Design review of a minibinder against a Spirosoma TonB C-terminal domain

The starting design is a 64-residue minibinder that lays five strands against a TonB C-terminal domain-containing protein from Spirosoma, pairing its last strand with one of the target's. Every effect reported here rests on a computed assessment of a predicted interface, so neither structures nor outcomes are measured.

Target sequence: MLYHYSRLTFSQLYNSTMTPSQSNTGAINPVFPGGALALQRFVDQTKQPVSPPASETVFVEFVVNVDGSVSDYTVLKGAGMEADLEAVRIVSIMPEWTPGTIDGEPARFKFVLPIPFKD

Starting design: MKIRKVKINFQGKEKEADLEEEDDERVISVKYLAERNGKTVLVEAHFFKRGKDFKFFGESEPIL

The predicted pose of the binder on its target:
């Protein structure tokens, strides 16, 4: 099955002022230690150059287990052998996440992470 | 401490989203419903601010 990550940019979809609000939802998705900003920094700091240089993004899918461990790495969209291997390596050395829950019960979640490789 | 709820227009609908902000960095996290094999799941998508644009940064959903 071809996995398609053709998404509109947030700026094309965003058309409102930001205001503080409150929400009561039953679902909590898994969180990388330190949050989404820390995840972005982890990728940037861990990523090694690849040869030949890729100009595309690798999309890696993995599972965050109920204990926060990461497993079942799959390249959904590749950008060349070295880039794909490096993307999997980055995911394989992640610290434990805060596991996600559904209605207060720990559950397994899949996460799709774009890892860009540019000259 | 840096995460708060905000309302945004996402795909033509008002949605509550999480805003994670530190210094000049910003991530918007949006939850939306999707169908997987006849079941409805809640997907959380993350967009990272890069310059003046937001770029897709990842998404997660429960495994059914």
């Amino acid at each position: 099955m071809l996995y398609h990550y053709s998404r509109l940019t947030f700026s094309q979809l965003y058309n409102s002022t930001m205001t503080p609000s409150q929400s009561n939802t039953g679902a909590i998705n898994p969180v990388f230690p330190g949050g989404a900003l820390a995840l972005q920094r982890f990728v940037d700091q861990t990523k090694q150059p690849v040869s030949p240089p890729a100009s595309e993004t690798v999309f890696v899918e993995f599972v965050v287990n109920v204990d926060g461990s990461v497993s079942d790495y799959t390249v959904l969209k590749g950008a060349g052998m070295e880039a794909d291997l490096e993307a999997v390596r980055i995911v394989s050395i992640m610290p434990e996440w805060t596991p996600g829950t559904i209605d207060g019960e720990p559950a397994r979640f899949k996460f799709v992470l774009p890892i860009p490789f540019k000259d | 401490m840096k995460i708060r709820k905000v309302k945004i227009n996402f795909q033509g609908k008002e949605k509550e989203a999480d805003l994670e902000e530190e210094d000049d960095e910003r991530v918007i996290s949006v939850k939306y419903l999707a169908e997987r094999n006849g079941k409805t799941v809640l997907v959380e998508a993350h967009f990272f601010k890069r310059g003046k644009d937001f770029k897709f940064f990842g998404e997660s959903e429960p495994i059914l």

Binder Glu59, Glu61 and Ile63 make backbone hydrogen bonds to target Val112, Lys110 and Arg108. Binder Glu20 hydrogen-bonds to the backbone of target Ala36 and Leu37 at the start of a helix, while binder Glu22 and Glu25 form salt bridges with target Arg41. Each candidate is built on the working design, the best so far, and compared with it. Mutations always refer to the binder.

The first candidate carries Q11T, E20A, V27A and S60E. Gln11 has no steady contact, Glu20 and Val27 sit on target Ala36 and Leu37, and Ser60 hydrogen-bonds to target Asn29. With these mutations, the binder likely ranks far below the working design. No reliable pose emerges. Losing the hydrogen bonds to the helix and crowding the serine's site are both plausible causes.

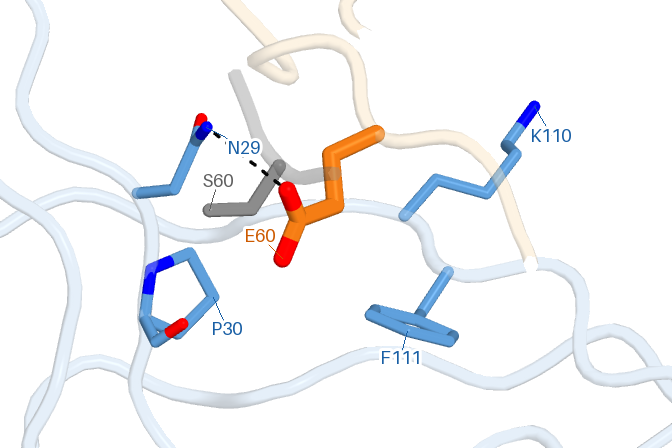
S60E beside target Asn29, Pro30, Lys110 and Phe111, with the old side chain gray, the new one orange and the target blue. Only one of the repeated predictions is pictured each time, with dashes for its possible hydrogen bonds; the description keeps to bonds found in a majority of the models.

Next come K5R, F54Q, E59A and I63R. Lys5 grazes target residues around Pro20, Phe54 rests on target Phe10, Glu59 reaches target Tyr3 and Arg7, and Ile63 lies against target Val63 and Phe109. What follows for predicted binding is a large impairment. The binder has no dependable placement, perhaps because two hydrophobic contact residues turn polar at once.

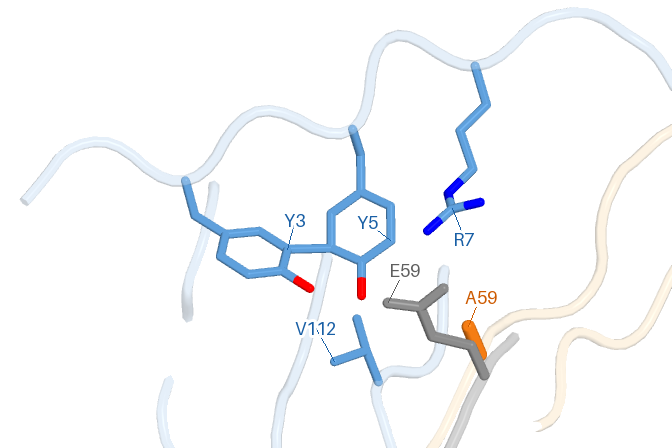
E59A laid onto the earlier pose, with target Tyr3, Tyr5, Arg7 and Val112.

Another candidate combines N9D, E20D, E44N and E61D. Asn9 touches target Asn15, Glu20 holds the helix backbone, Glu44 touches target Asn29, and Glu61 forms a salt bridge with target Lys110. It is classed as strongly affinity-reducing in the prediction, and its pose is uncertain. Aspartate keeps glutamate's charge but is one carbon shorter, so reach may matter at 20 or 61.

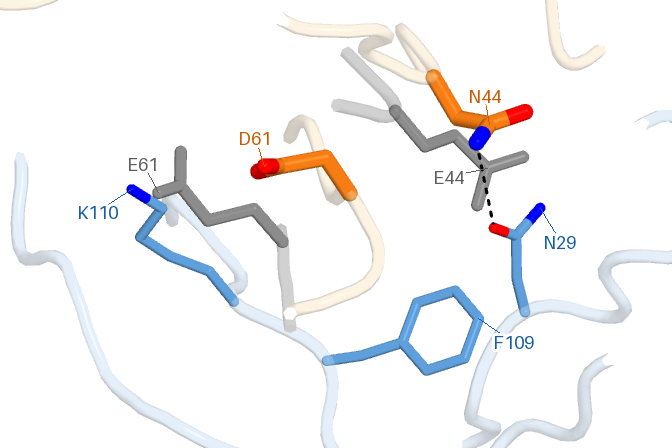
E61D and E44N near target Asn29, Phe109 and Lys110.

V6D and E61P replace a valine resting on target Met18 and the glutamate paired with target Lys110. Against the target, this form is expected to perform far worse than the working design. It finds no convincing pose. Proline lacks the backbone NH used in strand pairing, and aspartate suits a methionine neighbor poorly, so either could be responsible.

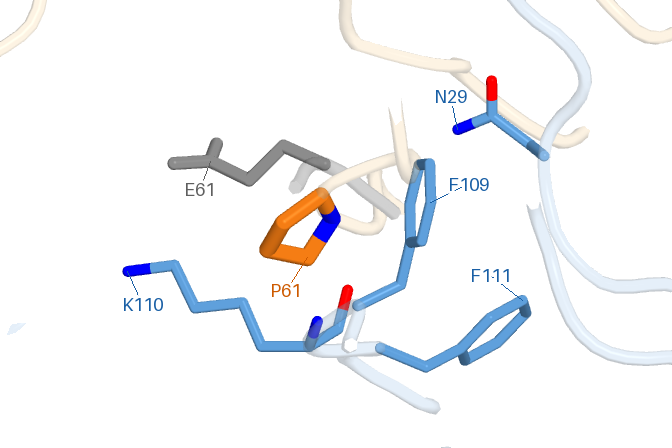
E61P laid onto the earlier pose, with target Asn29, Phe109, Lys110 and Phe111.

E44D, F56A, E59A and I63V shorten four side chains. Glu44 meets target Asn29, Phe56 meets target Tyr5, Phe59 and Pro114, Glu59 meets target Tyr3 and Arg7, and Ile63 meets target Val63 and Phe109. The resulting binder likely ranks well below the working design. Its placement is unresolved, possibly because too much packing is removed along the paired strand.

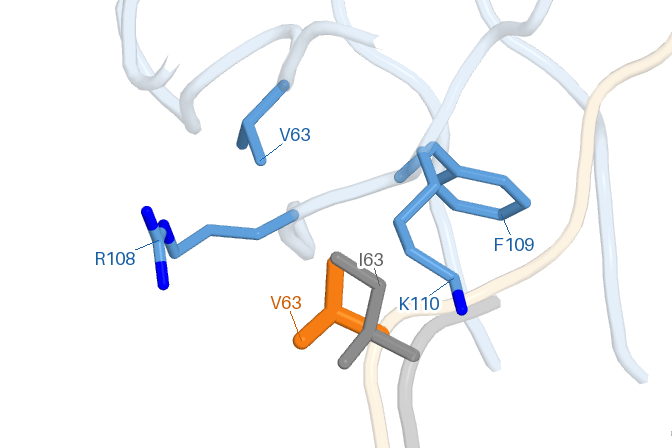
I63V with target Val63, Arg108, Phe109 and Lys110.

The binder is next changed by R4S, D18I, D53N and F57L. Of the old residues, only Phe57 has steady contacts, with target Ala36, Leu39 and Gln40. Predicted binding is enhanced, and this becomes the working design. The pose shifts, leaving Leu57 on target Gln40 and Ser4 brushing target Asn15 and Ser16, while Ile18 and Asn53 make no lasting contact. A smaller residue at 57 may let the sheet settle, but the contacts do not identify the cause.

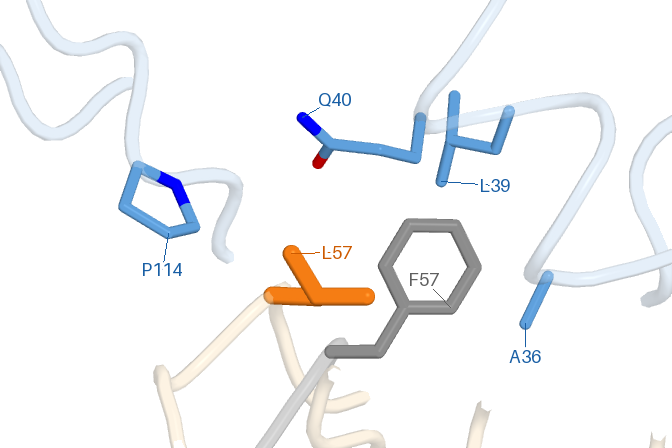
F57L with target Ala36, Leu39, Gln40 and Pro114.

K5P and H46D follow. Lys5 now hydrogen-bonds to the backbone of target Thr19 and touches target Pro20, and His46 lies against target Ala36 and Phe111. The predicted classification is strongly affinity-reducing. Neither new residue holds a contact, the binder moves, and its Glu22 and Glu25 lose target Arg41. A carboxylate is probably a poor fit for the nonpolar site at 46, though it is not tested alone.

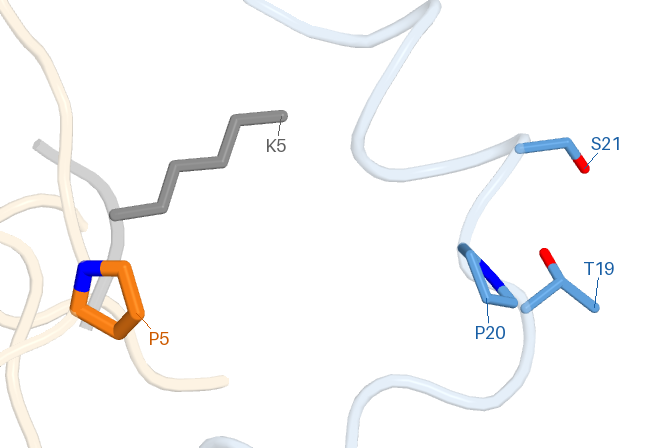
K5P with target Thr19, Pro20 and Ser21.

K5E and I8L alter the same lysine, on target Thr19 and Pro20, and an isoleucine that grazes target Leu8. This form is predicted to perform worse than the working design. In a shifted pose, Glu5 touches target Phe10 and Leu8 of the binder touches nothing steadily. The same two salt bridges to target Arg41 are lost, as is the contact of binder His46 with target Phe111, which may explain the decline.

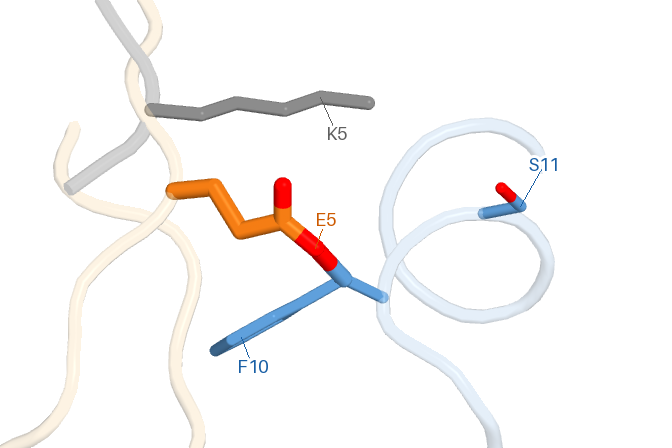
K5E with target Phe10 and Ser11, the old binder laid onto the new pose.

F54W, L57W, E59I and E61N all fall on the pairing strand. Phe54 touches target Leu8, Leu57 touches target Gln40, Glu59 hydrogen-bonds to target Tyr5, and Glu61 bridges to target Lys110. With these mutations, the binder likely ranks far below the working design. No pose is trustworthy. Two tryptophans may be more bulk than the site accepts, and a salt bridge is given up too.

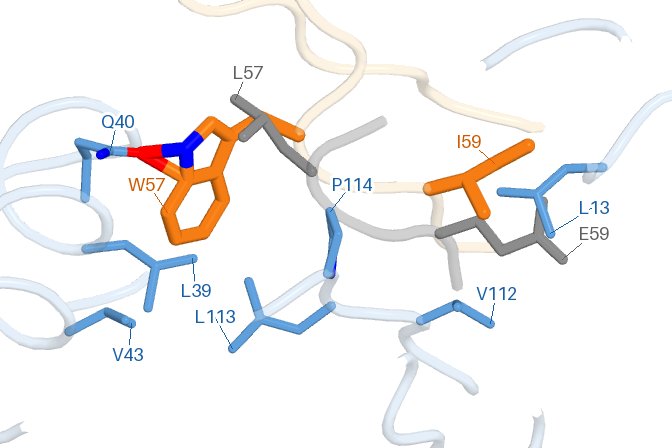
L57W and E59I with target Leu13, Leu39, Gln40, Val43, Val112, Leu113 and Pro114.

The next candidate has H46F, K49Y, G58R and E59L. His46 sits on target Ala36 and Phe111, Lys49 is free, Gly58 skims target Phe111, Val112 and Pro114, and Glu59 pairs with target Val112. The expected consequence for binding is severe impairment, with no settled pose. One possibility is that arginine cannot fit where glycine lets the chains approach closely.

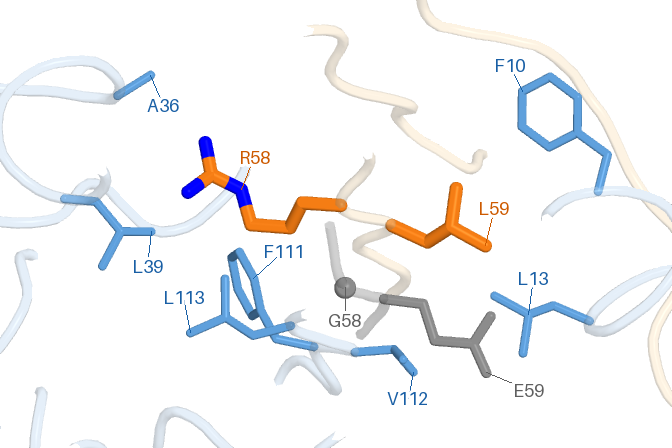
E59L and G58R with target Phe10, Leu13, Ala36, Leu39, Phe111, Val112 and Leu113.

F54M and S60N replace the phenylalanine on target Leu8 and the serine that hydrogen-bonds to target Asn29 and touches target Pro30 and Phe111. The pair is computed to be strongly affinity-reducing. The binder shifts, with Met54 on target Phe10 and Leu13. Asn60 still touches target Asn29 but loses the hydrogen bonds, and binder Glu22 and Glu25 let go of target Arg41. Together with S60E, this suggests that position 60 has room only for a small residue.

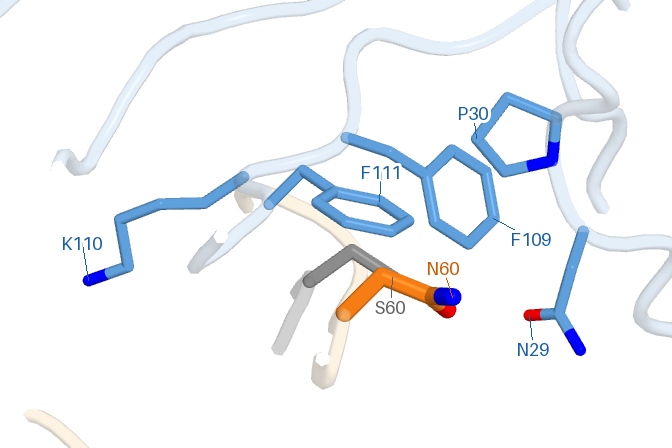
S60N with target Asn29, Pro30, Phe109, Lys110 and Phe111.

I8V and F48L trim an isoleucine that grazes target Leu8 and a phenylalanine resting on target Leu37. This form is expected to perform better than the working design and replaces it. The pose adjusts so that Val8 lies on target Phe10 and Leu13, and binder Phe10 and Phe47 also reach target Phe10. Leu48 only brushes target Leu37. Better coverage of the hydrophobic helix may account for the gain.

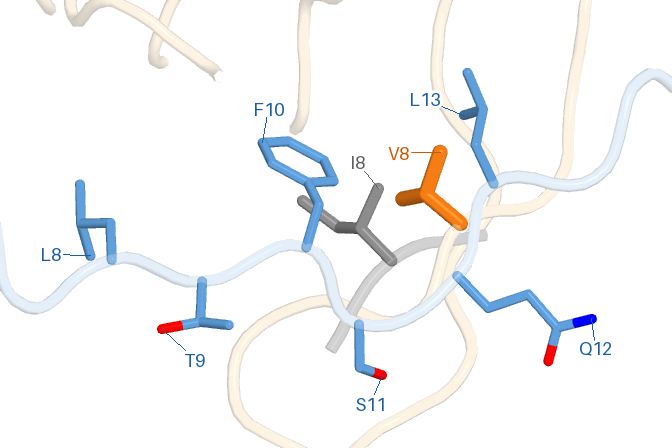
I8V with target residues Leu8 through Leu13.

S4R, K5P, D24N and E59K come next. Ser4 and Asp24 have no steady contacts, Lys5 loosely skirts the target between Ser16 and Gln22, and Glu59 keeps only its backbone pairing with target Val112. The binder likely ranks above the working design, and all four mutations are carried forward. Lys59 retains the pairing and also packs against target Val112. Pro5 rests on target Thr17, which Arg4 brushes, and Asn24 stays free.

In the new pose, binder Ile3 reaches target Phe10 and binder Ile18 covers target Tyr14 and Met18, while the previous candidate's added contacts are largely lost. This repacking is a plausible source of the gain. K5P also appeared in a losing candidate, so its effect may depend on the accompanying mutations.

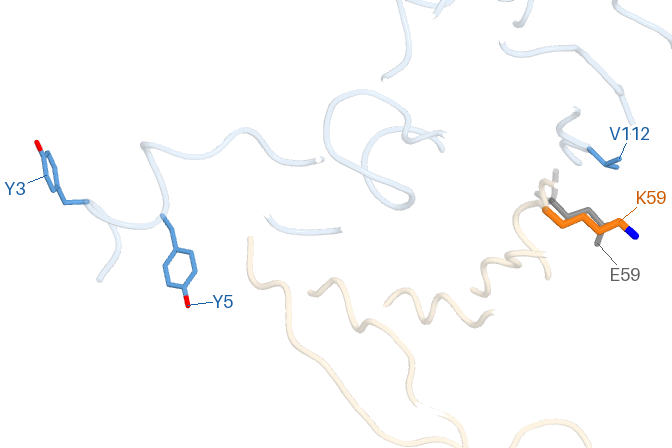
E59K with target Tyr3, Tyr5 and Val112.

The binder then receives E16Y, E44Q, L48A and E61G. Glu16 grazes target Gln22, Glu44 now hydrogen-bonds to target Tyr14 and touches target Asn29, Leu48 is free, and Glu61 lies along target Lys110. Predicted binding is greatly impaired. Tyr16 finds no partner, Ala48 brushes target Gln40, and Gly61 keeps only the backbone pairing. Gln44 and binder Ser29 both lose packing on target Tyr14, a likely part of the cost.

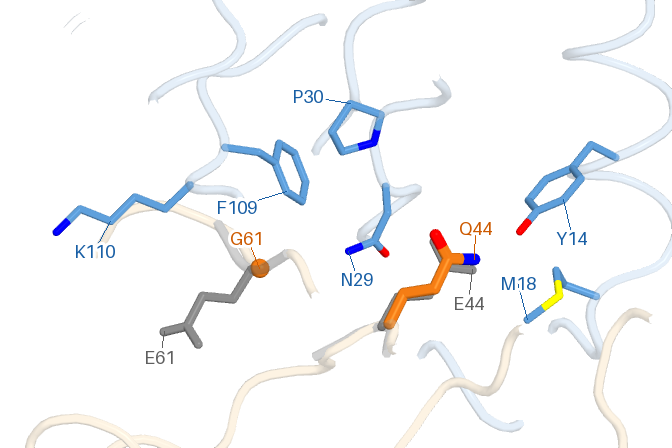
E44Q and E61G with target Tyr14, Met18, Asn29, Pro30, Phe109 and Lys110.

M1Q, E22F, E44H and E61D change residues that contact target Leu37, Arg41, Tyr14 and Lys110, respectively. The prediction classes them as strongly affinity-reducing. Gln1 grazes target Gly34, Phe22 trades a salt bridge for packing on target Leu37 and Arg41, His44 retains only target Asn29, and Asp61 only the backbone pairing. As the pose shifts, binder Ile3, Pro5 and Ile18 lose target Phe10, Thr17 and Tyr14, so the damage appears widespread.

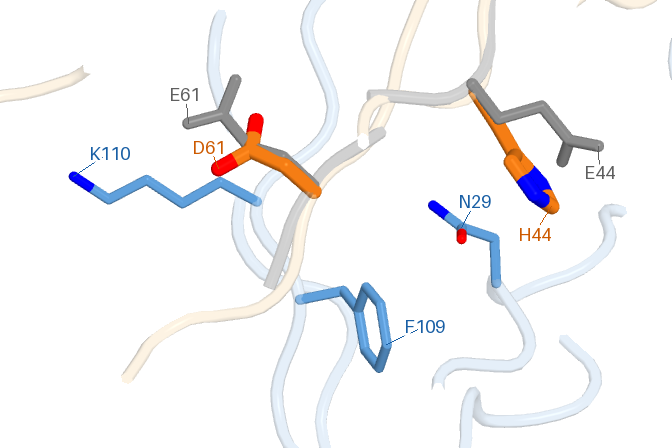
E61D and E44H with target Asn29, Phe109 and Lys110, the old binder laid onto the new pose.

E21A and E44L replace one glutamate that grazes target Leu37 and another that hydrogen-bonds to target Tyr14. This form is predicted to perform far worse than the working design. Ala21 makes no contact, Leu44 touches only target Asn29, and binder Ser29 again loses its packing on target Tyr14. Since position 21 had little contact to lose, position 44 is the likelier cause. Glutamine, histidine and leucine there all fail to hold the tyrosine, suggesting a need for the carboxylate.

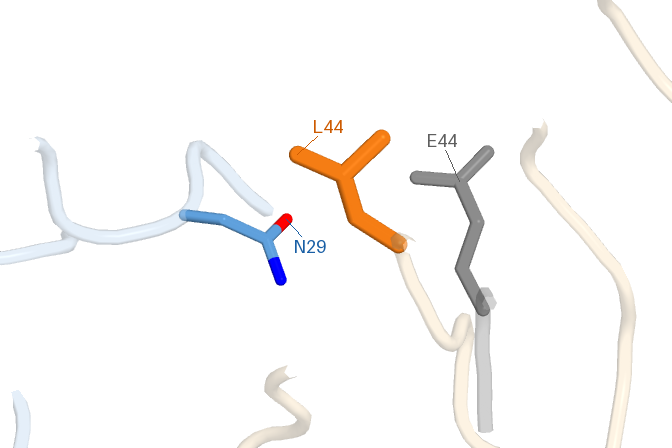
E44L with target Asn29, the old binder laid onto the new pose.

Another candidate brings E16L, K31S, K59V and E61W. Glu16 grazes target Gln22, Lys31 lies on target Met18, and Lys59 and Glu61 pair with target Val112 and Lys110. With these mutations, the binder likely ranks far below the working design. Val59 and Trp61 preserve the pairing, Trp61 adds target Val112, and Leu16 reaches target Phe10. However, Ser31 loses the methionine, and binder Ile3, Pro5 and Ile18 slip from their helix contacts. Those losses apparently outweigh the new packing.

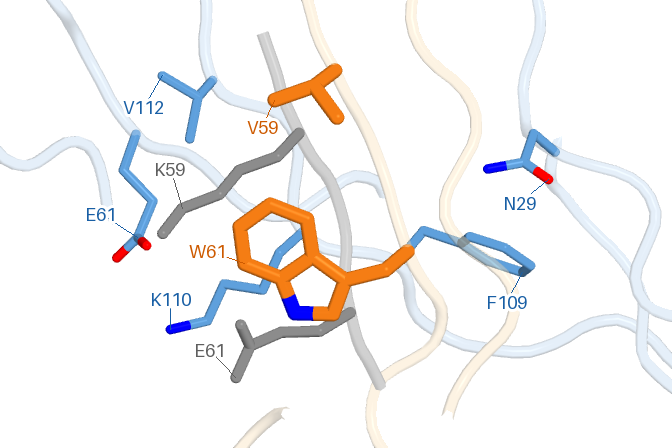
E61W and K59V with target Asn29, Glu61, Phe109, Lys110 and Val112.

M1I and E22Q replace the methionine on target Leu37 and a glutamate bridging to target Arg41. The expected result is impaired binding. Ile1 has no steady contact, neutral Gln22 merely brushes target Leu37, and the pose shifts, again costing helix contacts at binder positions 3, 5 and 18. The original pair may help hold the sheet in position.

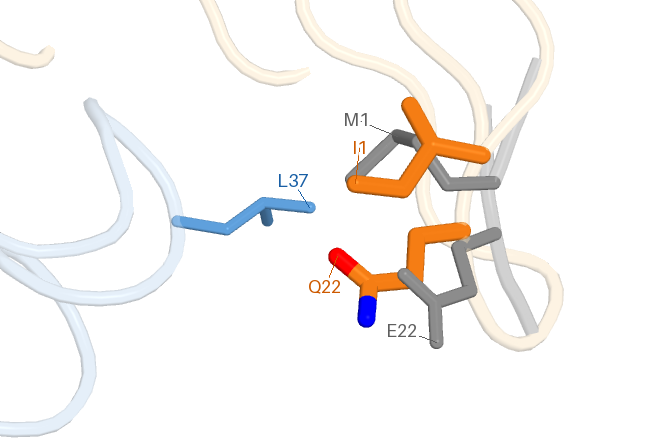
E22Q and M1I with target Leu37, the old binder laid onto the new pose.

The best design overall is the candidate made with S4R, K5P, D24N and E59K. It has a confidently modelled interface and is predicted to bind far better than the start. With position 4 restored to arginine, its net mutations are K5P, I8V, D18I, D24N, F48L, D53N, F57L and E59K.

Final design: MKIRPVKVNFQGKEKEAILEEEDNERVISVKYLAERNGKTVLVEAHFLKRGKNFKFLGKSEPIL

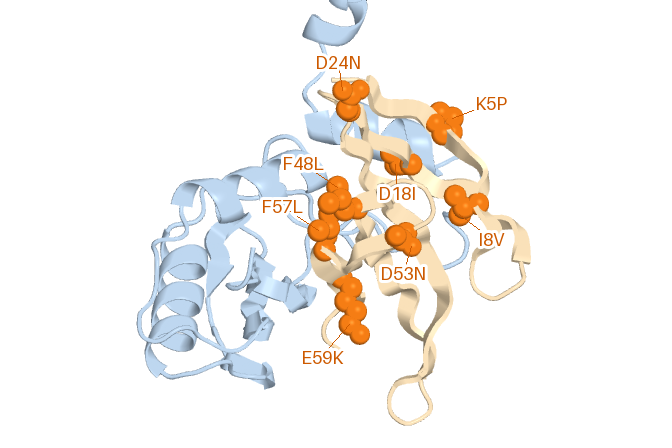
The final complex, with the target pale blue, the binder pale orange and side chains that differ from the start as orange spheres.

The predictions favor a binder that pairs with target Arg108, Lys110 and Val112 through the backbone at positions 63, 61 and 59. Along that strand they favor glycine at 58, lysine at 59, a small hydrogen-bonding serine at 60 and glutamate at 61. Hydrophobic Phe56, Pro62 and Ile63 cover target Phe59, Pro114, Ile102, Phe109 and Val63, while binder His46 rests on target Phe111.

On the target helix spanning Phe10 to Met18, they favor nonpolar packing from binder Ile3, Pro5 and Ile18, with binder Glu44 and Ser29 hydrogen-bonding to target Tyr14. The other helix suits binder Glu20 at its start, Met1 and Val27 on target Leu37, and acidic residues at 22, 23 and 25 facing target Arg41.

Because every candidate changes several residues, these preferences remain inferences. The predictions argue against proline at 61, larger residues at 58 or 60, aspartate at 46, replacing the glutamates at 20, 22 or 44, and adding bulky hydrophobic side chains at the expense of the helix contacts.